Researcher: The target is Peroxin-7 from green plants, possibly just one domain of it: MTIQAHAYEVLTADWCKYNDCLVATGSVDKSIKVWDLRRPDKEVLVLYGHGYAVRKVVFSPHAETILASCSYDMTVRLWDIAAPEDSQLRVWDHHTEFAVGLDFSSLSEGMLASTGWDEMTYFWNQRENAR
The starting antibody Fv, with each chain numbered sequentially, is: VH: EVKLLESGGGLVQPGGSQKLSCAASGFSLSYVRMSWVRQAPGKGLEWIGEIKYDETTTNYTPSLKDKFIISRDNAKNTLYLQMSKVRSEDTALYYCARGTFFAFAYWGQGTTLTVSS VL: DIVMTQAAFSNPVTLGTSASISCRSSKSLLKDNGNSYFYWYLQKPGQSPQLLIYQVSIRLSGVPDRFSSSGSGTDFTLRISRVEAEDVGVYYCAQKVDKPTTFGGGTKLEIK

Predicted structure:
Amino acid sequence: MTIQAHAYEVLTADWCKYNDCLVATGSVDKSIKVWDLRRPDKEVLVLYGHGYAVRKVVFSPHAETILASCSYDMTVRLWDIAAPEDSQLRVWDHHTEFAVGLDFSSLSEGMLASTGWDEMTYFWNQRENAR
Amino acid sequence: EVKLLESGGGLVQPGGSQKLSCAASGFSLSYVRMSWVRQAPGKGLEWIGEIKYDETTTNYTPSLKDKFIISRDNAKNTLYLQMSKVRSEDTALYYCARGTFFAFAYWGQGTTLTVSS
Amino acid sequence: DIVMTQAAFSNPVTLGTSASISCRSSKSLLKDNGNSYFYWYLQKPGQSPQLLIYQVSIRLSGVPDRFSSSGSGTDFTLRISRVEAEDVGVYYCAQKVDKPTTFGGGTKLEIK
């Protein structure tokens, strides 16, 4: 099975940890898309907000509808895909260059790690204040 | 494995206050969006409001905004609905519901509030 | 608020025949991304509501394929082929395009 997920370069993909039919993709087109592989001809959700290429997306291992992303806009963002009308939850701008690496801790609930071209690696809980 | 159990209903006089609880098991309440929905006898479903995972961001049906307060205690894995100045039209079965990508895929059994003078 | 309108009753149906349930929204549910955030729920007698269909036409896992749904913008239809006794209940439509989330008034499916 193949999906033309974006009209521009697709840089990242990740599976939902609670539903193996849901995949998120991130692209140079600044968007994140969510796909239901049972009906793959059209994305089921598009997340806008990043100002430049989305370098990585990752689903939370502890919260089934929570997705994090990092971007060349130097931000890390948190999203709730269960609320298409109000999906962006947090923005962190602690990087001073491209944010390129991102992951959730599997064992420490809510803990995020990000890396960037500013030579920094950050560790923080997603409940900590944005900005 | 996901279960939601509402409690705290019963008989309340008009103008009174009541606090409903929703105990969650099989998942952590800390990282999900939760809602309260009610159903008056013989009537349809009415969304009351929601609370996001951060415990502070809430949204309500506008006509209910100043009357109901949604809160949660993540340590007890419990969602709450505080009601004040209840009226006879608040008589209903109150459900808690877990928001997923699929909207409300998980519901409790409901707890009945009866407002009677 | 977006008002979701349903008739209170469907036409009574004979077991094994088809039923249709309609829902209309007061505002287009179509978002800029081309998707409509529209849902169907069933409440069987004495039970909590259960989700059947999300995003207009996608069945939740475990929902029989005799349930189908279609629609556009403001008009949506749930179809049930080969109605069974277990399909009896009240069907609610719902939207998550704007807050507050709103439900239709419900349509009771009746068997002759």

Modeller: All structures and binding changes here come from a prediction model, not from measurement.

Researcher: What do Y53K in the heavy chain (HC) and N35H in the light chain (LC) do?

Modeller: They are predicted to destabilize the complex severely. HC Y53 rests on target L78 and L89, a greasy patch that probably suits lysine poorly, while LC N35 only skims target residues 42 to 45. The model cannot place this candidate reliably, so the starting design remains the current lead.

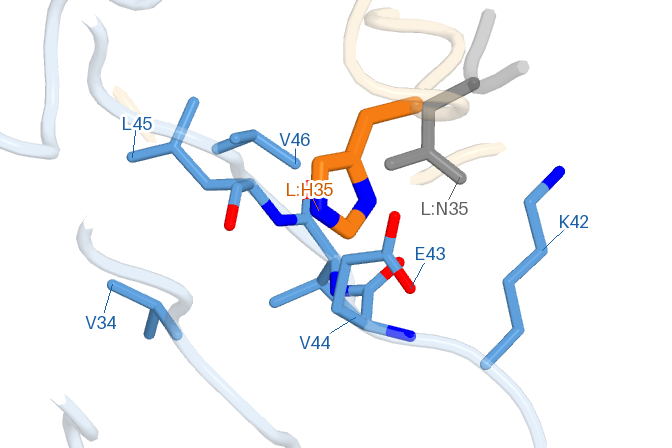
LC N35H overlaid on the earlier pose near target K42 to V46, with the old side chain gray, the new orange and the target blue. The close-ups each come from a single predicted structure, whose polar contacts are dashed; the description keeps to bonds found in a majority of the models.

Researcher: What about HC Y31Q and F101W with LC Y54K?

Modeller: Predicted binding is sharply reduced, with no dependable pose. Three aromatic contacts change together: HC Y31 lies against target A63, E109 and Q126, HC F101 sits among target L22, V44, L45 and I81, and LC Y54 hydrogen-bonds to target D36. Any could be responsible.

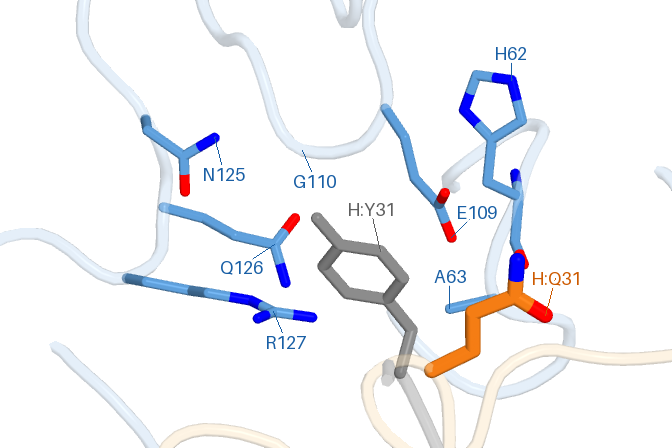
HC Y31Q overlaid on the earlier pose near target A63, E109 and Q126.

Researcher: And HC S30D with F101Y?

Modeller: This candidate is predicted to bind more tightly and becomes the current lead. Where serine made little contact, HC D30 forms a salt bridge with target R127, plausibly outweighing repulsion from nearby target E109. HC Y101 keeps target L22 and I81 but gives up V44 and L45.

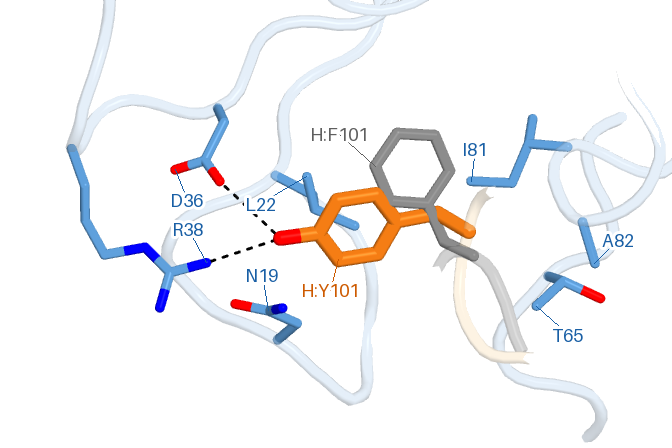
HC F101Y near target L22, D36 and I81.

Researcher: How do LC Y37W and Y54F fare?

Modeller: They score far below the current lead. Tryptophan preserves the contacts with target L45 and P84, but phenylalanine lacks the hydroxyl that bonds to target D36. HC R33 also loses its bonds to target D86, so the damage may extend beyond the missing hydroxyl.

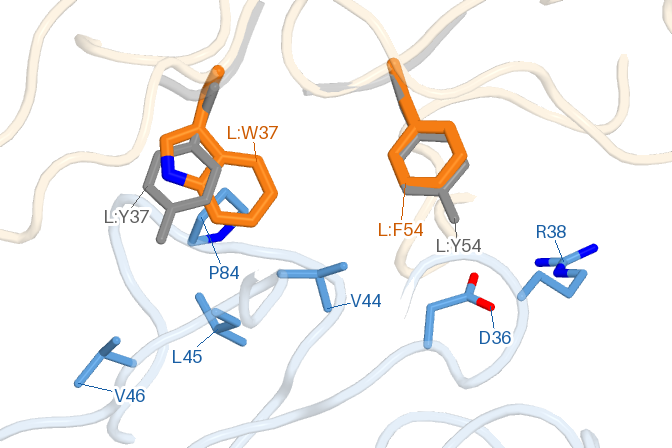
LC Y37W and Y54F near target D36, L45 and P84.

Researcher: What happens with HC R33L and D54R plus LC S57N?

Modeller: The model finds binding less likely. Leucine cannot reproduce the salt bridges from HC R33 to target D80 and D86, and HC R54 brings positive charge near target R90. Both look unfavorable, whereas LC position 57 has little contact to lose.

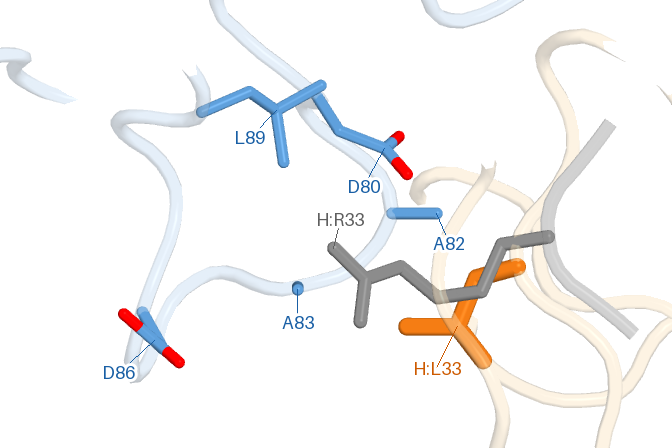
HC R33L near target D80, A83 and D86.

Researcher: What about HC Y31N and G99N with LC I58N?

Modeller: Predicted binding is essentially unchanged, so the current lead stands. HC N31 trades the ring's broad contact for hydrogen bonds to target E109 and the H62 backbone. LC N58 settles against target R39, which isoleucine only brushed, and HC position 99 stays peripheral.

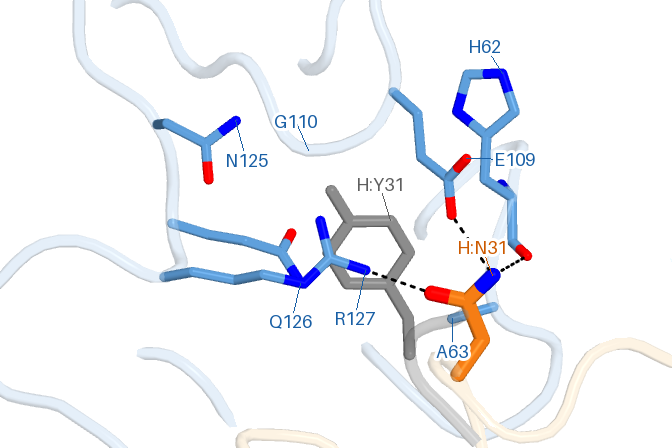
HC Y31N near target H62, A63 and E109.

Researcher: And HC Y53W and D54G with LC K99A?

Modeller: Weaker binding is predicted. Tryptophan still covers target L78 and L89 but drops tyrosine's hydrogen bond to the target Q126 backbone, and glycine adds little. Target D86 loses salt bridges from both LC K99 and HC R33, a plausible cost.

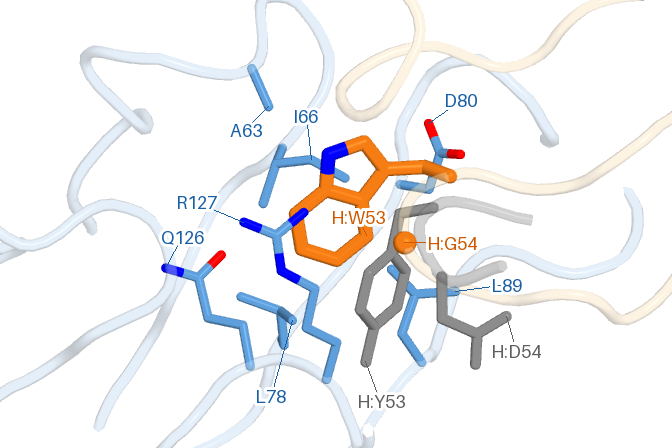
HC Y53W and D54G near target L78, L89 and Q126.

Researcher: What do HC R33S and Y101K do?

Modeller: They make binding far less likely, by the model, and the pose is uncertain. Serine removes the charge pairing with target D80 and D86, while lysine puts a charge where a ring met target L22 and I81. Either could be costly.

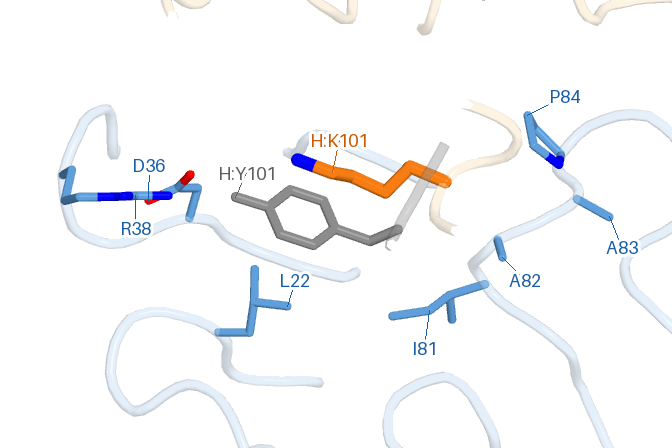
HC Y101K overlaid on the earlier pose near target L22 and I81.

Researcher: How about HC R98Y and T100V with LC K96R?

Modeller: That candidate scores far below the current lead, without a trustworthy pose. HC R98 pairs with target E64, LC K96 pairs with target E85, and HC T100 is marginal. Tyrosine removes one charge and arginine reshapes the other, but their effects cannot be separated.

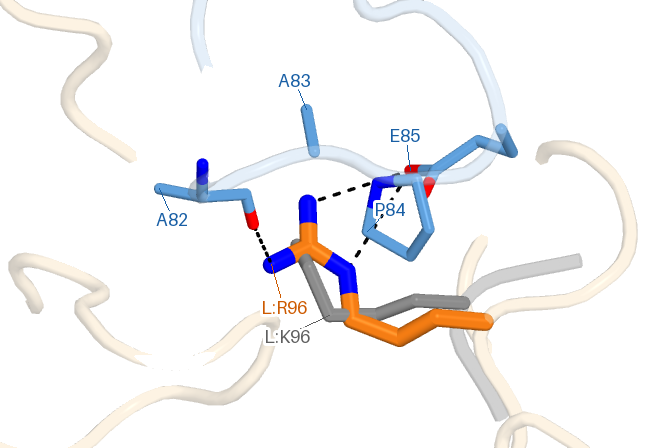
LC K96R near target P84 and E85.

Researcher: And LC Y37V with I58F?

Modeller: Predicted binding is reduced. LC F58 gains contact with target R39 and V44, but LC V37 reaches only target P84, losing L45. HC Y101 also leaves target I81, so the hydrophobic patch seems less well covered.

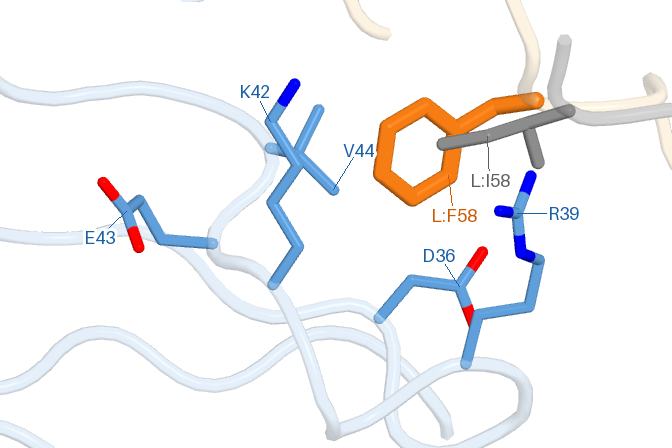
LC I58F near target R39 and V44.

Researcher: What comes of HC T100L with LC Y54V?

Modeller: The pair is predicted to destabilize the complex greatly, and no reliable pose emerges. HC T100 only grazes target E64 and T65, whereas LC Y54 bonds to target D36. Every candidate replacing that tyrosine fares badly, suggesting it matters, though it never changes alone.

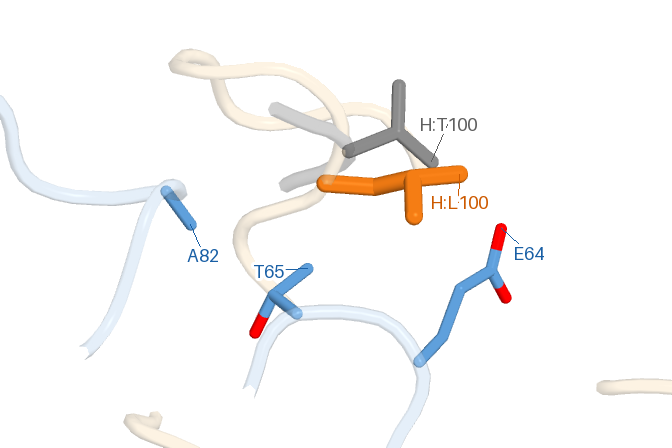
HC T100L near target E64, T65 and A82.

Researcher: What about LC I58N, K96A and K99L?

Modeller: Much weaker binding is predicted, with the pose unresolved. The two lysines form salt bridges with target E85 and D86, which neutral side chains cannot replace. That is the likelier cause, since LC I58N appears earlier in a candidate that holds level.

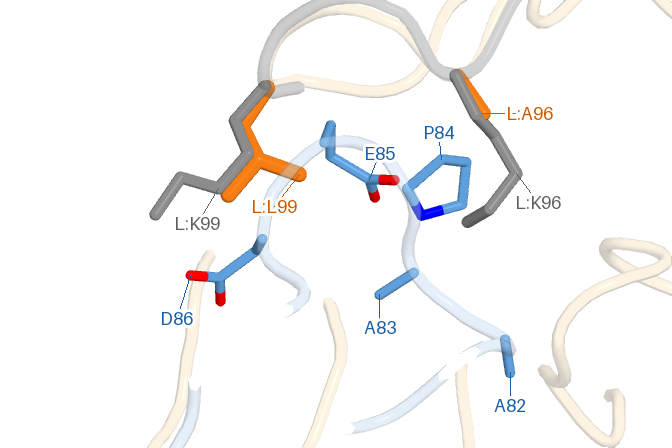
LC K96A and K99L overlaid on the earlier pose near target E85 and D86.

Researcher: And HC R33K with LC S61R and V97T?

Modeller: Predicted binding falls steeply, and the model cannot settle on a pose. Lysine keeps the charge but may not span target D80 and D86 as arginine's broad guanidinium group does. Alternatively, LC R61 may repel target R38, which serine skims. LC V97 has only slight contact with target E85.

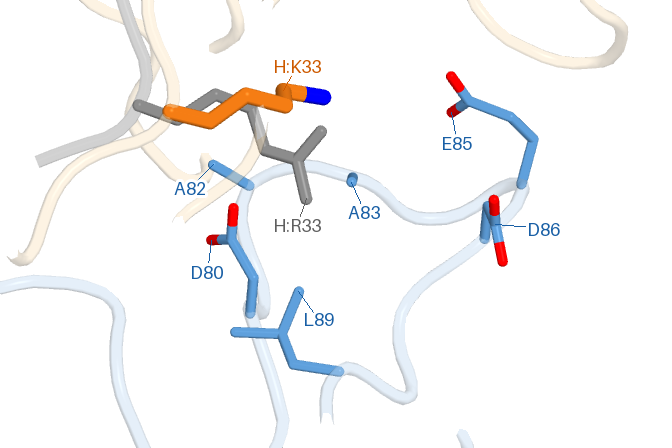
HC R33K near target D80 and D86.

Researcher: What do HC D54F and E55S do?

Modeller: They are predicted to stabilize the complex greatly, making this the current lead. Neither acidic residue had a consistent partner. Now HC F54 lies against target E109, G110, Q126 and R127, its backbone hydrogen-bonding to target R90 and E128, while HC S55 touches target E128. The added contact probably helps, as may shedding negative charge near those glutamates.

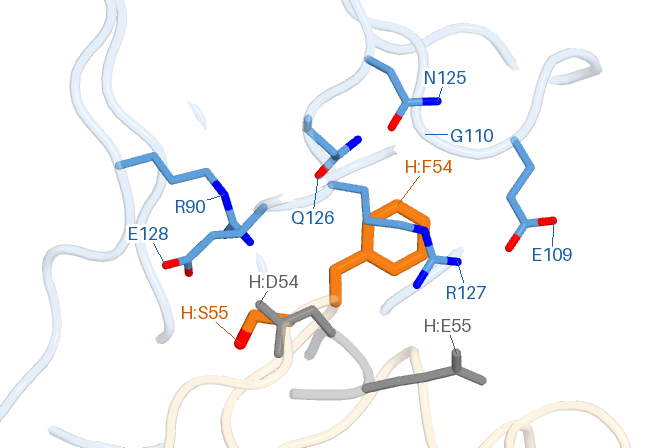
HC D54F and E55S near target R90, E109, R127 and E128.

Researcher: How do HC T100R and LC Y37M compare?

Modeller: They score below the current lead. HC R100 turns a marginal contact into a salt bridge with target E64, and methionine still meets target L45 and P84. These contacts do not explain the decline.

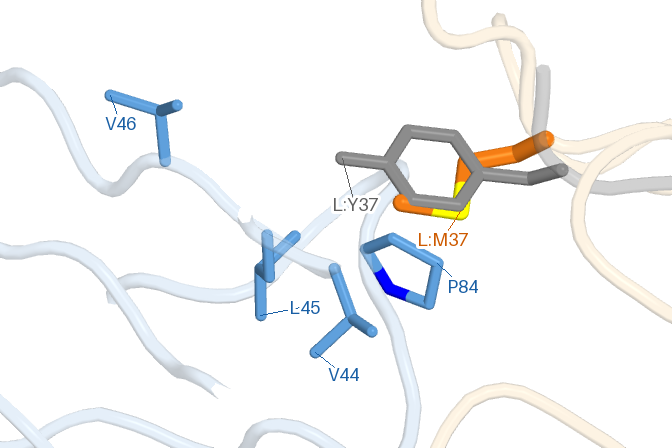
LC Y37M near target L45 and P84.

Researcher: What about HC Y31D and Y53P with LC I58N?

Modeller: Predicted binding is improved, and this becomes the current lead. Proline keeps only target L89 of tyrosine's contacts, but HC F54 takes over target A63 and I66, perhaps using the vacated room. LC N58 adds a hydrogen bond to target R39. HC D31 loses a hydrogen bond to target E109 and faces its like charge, so it may be merely tolerated.

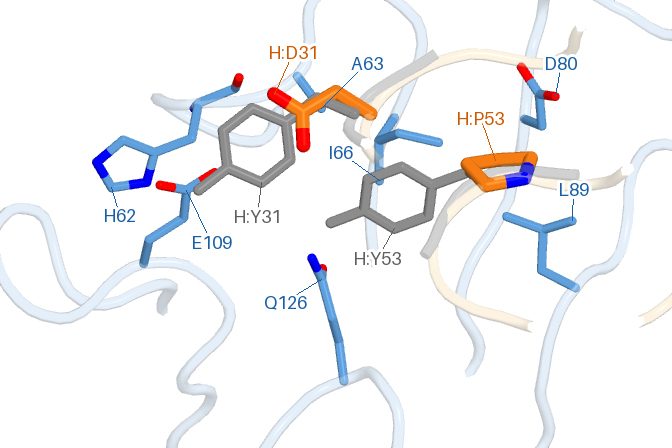
HC Y53P and Y31D near target A63, I66, L89 and E109.

Researcher: And HC R98L and F102Q with LC N33D?

Modeller: This candidate is predicted to bind more tightly and takes over as the current lead. LC D33 keeps asparagine's contact with target V46, adding a hydrogen bond to its backbone and contact with target Y48. HC Q102 stays peripheral, and HC F54 gains target L78 and R127. HC L98 gives up the salt bridge to target E64, which appears dispensable here.

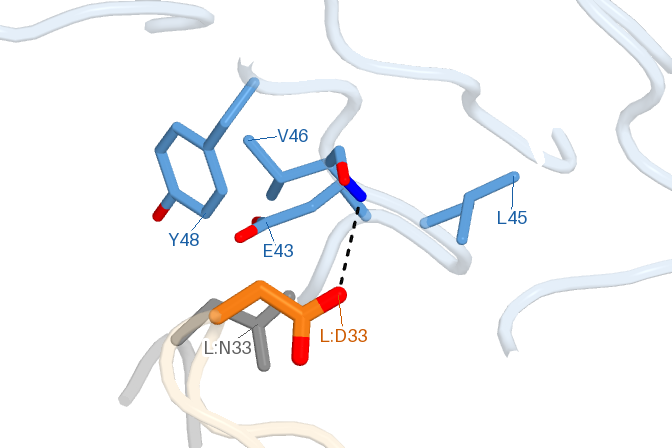
LC N33D near target V46 and Y48.

Researcher: Which design is best overall?

Modeller: That last one, which scores far above the start and has a confidently predicted interface. It carries HC S30D, Y31D, Y53P, D54F, E55S, R98L, F101Y and F102Q, with LC N33D and I58N: VH: EVKLLESGGGLVQPGGSQKLSCAASGFSLDDVRMSWVRQAPGKGLEWIGEIKPFSTTTNYTPSLKDKFIISRDNAKNTLYLQMSKVRSEDTALYYCALGTYQAFAYWGQGTTLTVSS VL: DIVMTQAAFSNPVTLGTSASISCRSSKSLLKDDGNSYFYWYLQKPGQSPQLLIYQVSNRLSGVPDRFSSSGSGTDFTLRISRVEAEDVGVYYCAQKVDKPTTFGGGTKLEIK

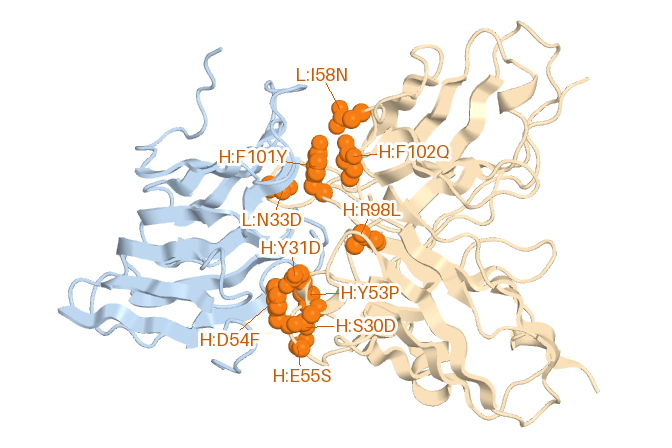
The final complex, with the target pale blue, the binder pale orange and side chains that differ from the start as orange spheres.

Researcher: What does this target want from a binder?

Modeller: The predictions favor positive charge facing target D80, E85 and D86, supplied by HC R33 and K52 and LC K96 and K99. They favor rings on the hydrophobic patches: HC F54, beside a compact P53, at target I66 and L78, HC Y101 at target L22 and I81, and LC Y37 at target L45 and P84. Polar partners complete the interface, with LC Y54 at target D36, HC D30 at target R127, LC N58 at target R39 and LC D33 along the target V46 backbone.

They argue against replacing HC R33 or LC Y37 or Y54, neutralizing those two LC lysines, or putting lysine on the hydrophobic patches. Because mutations always come in groups here, each preference is an inference.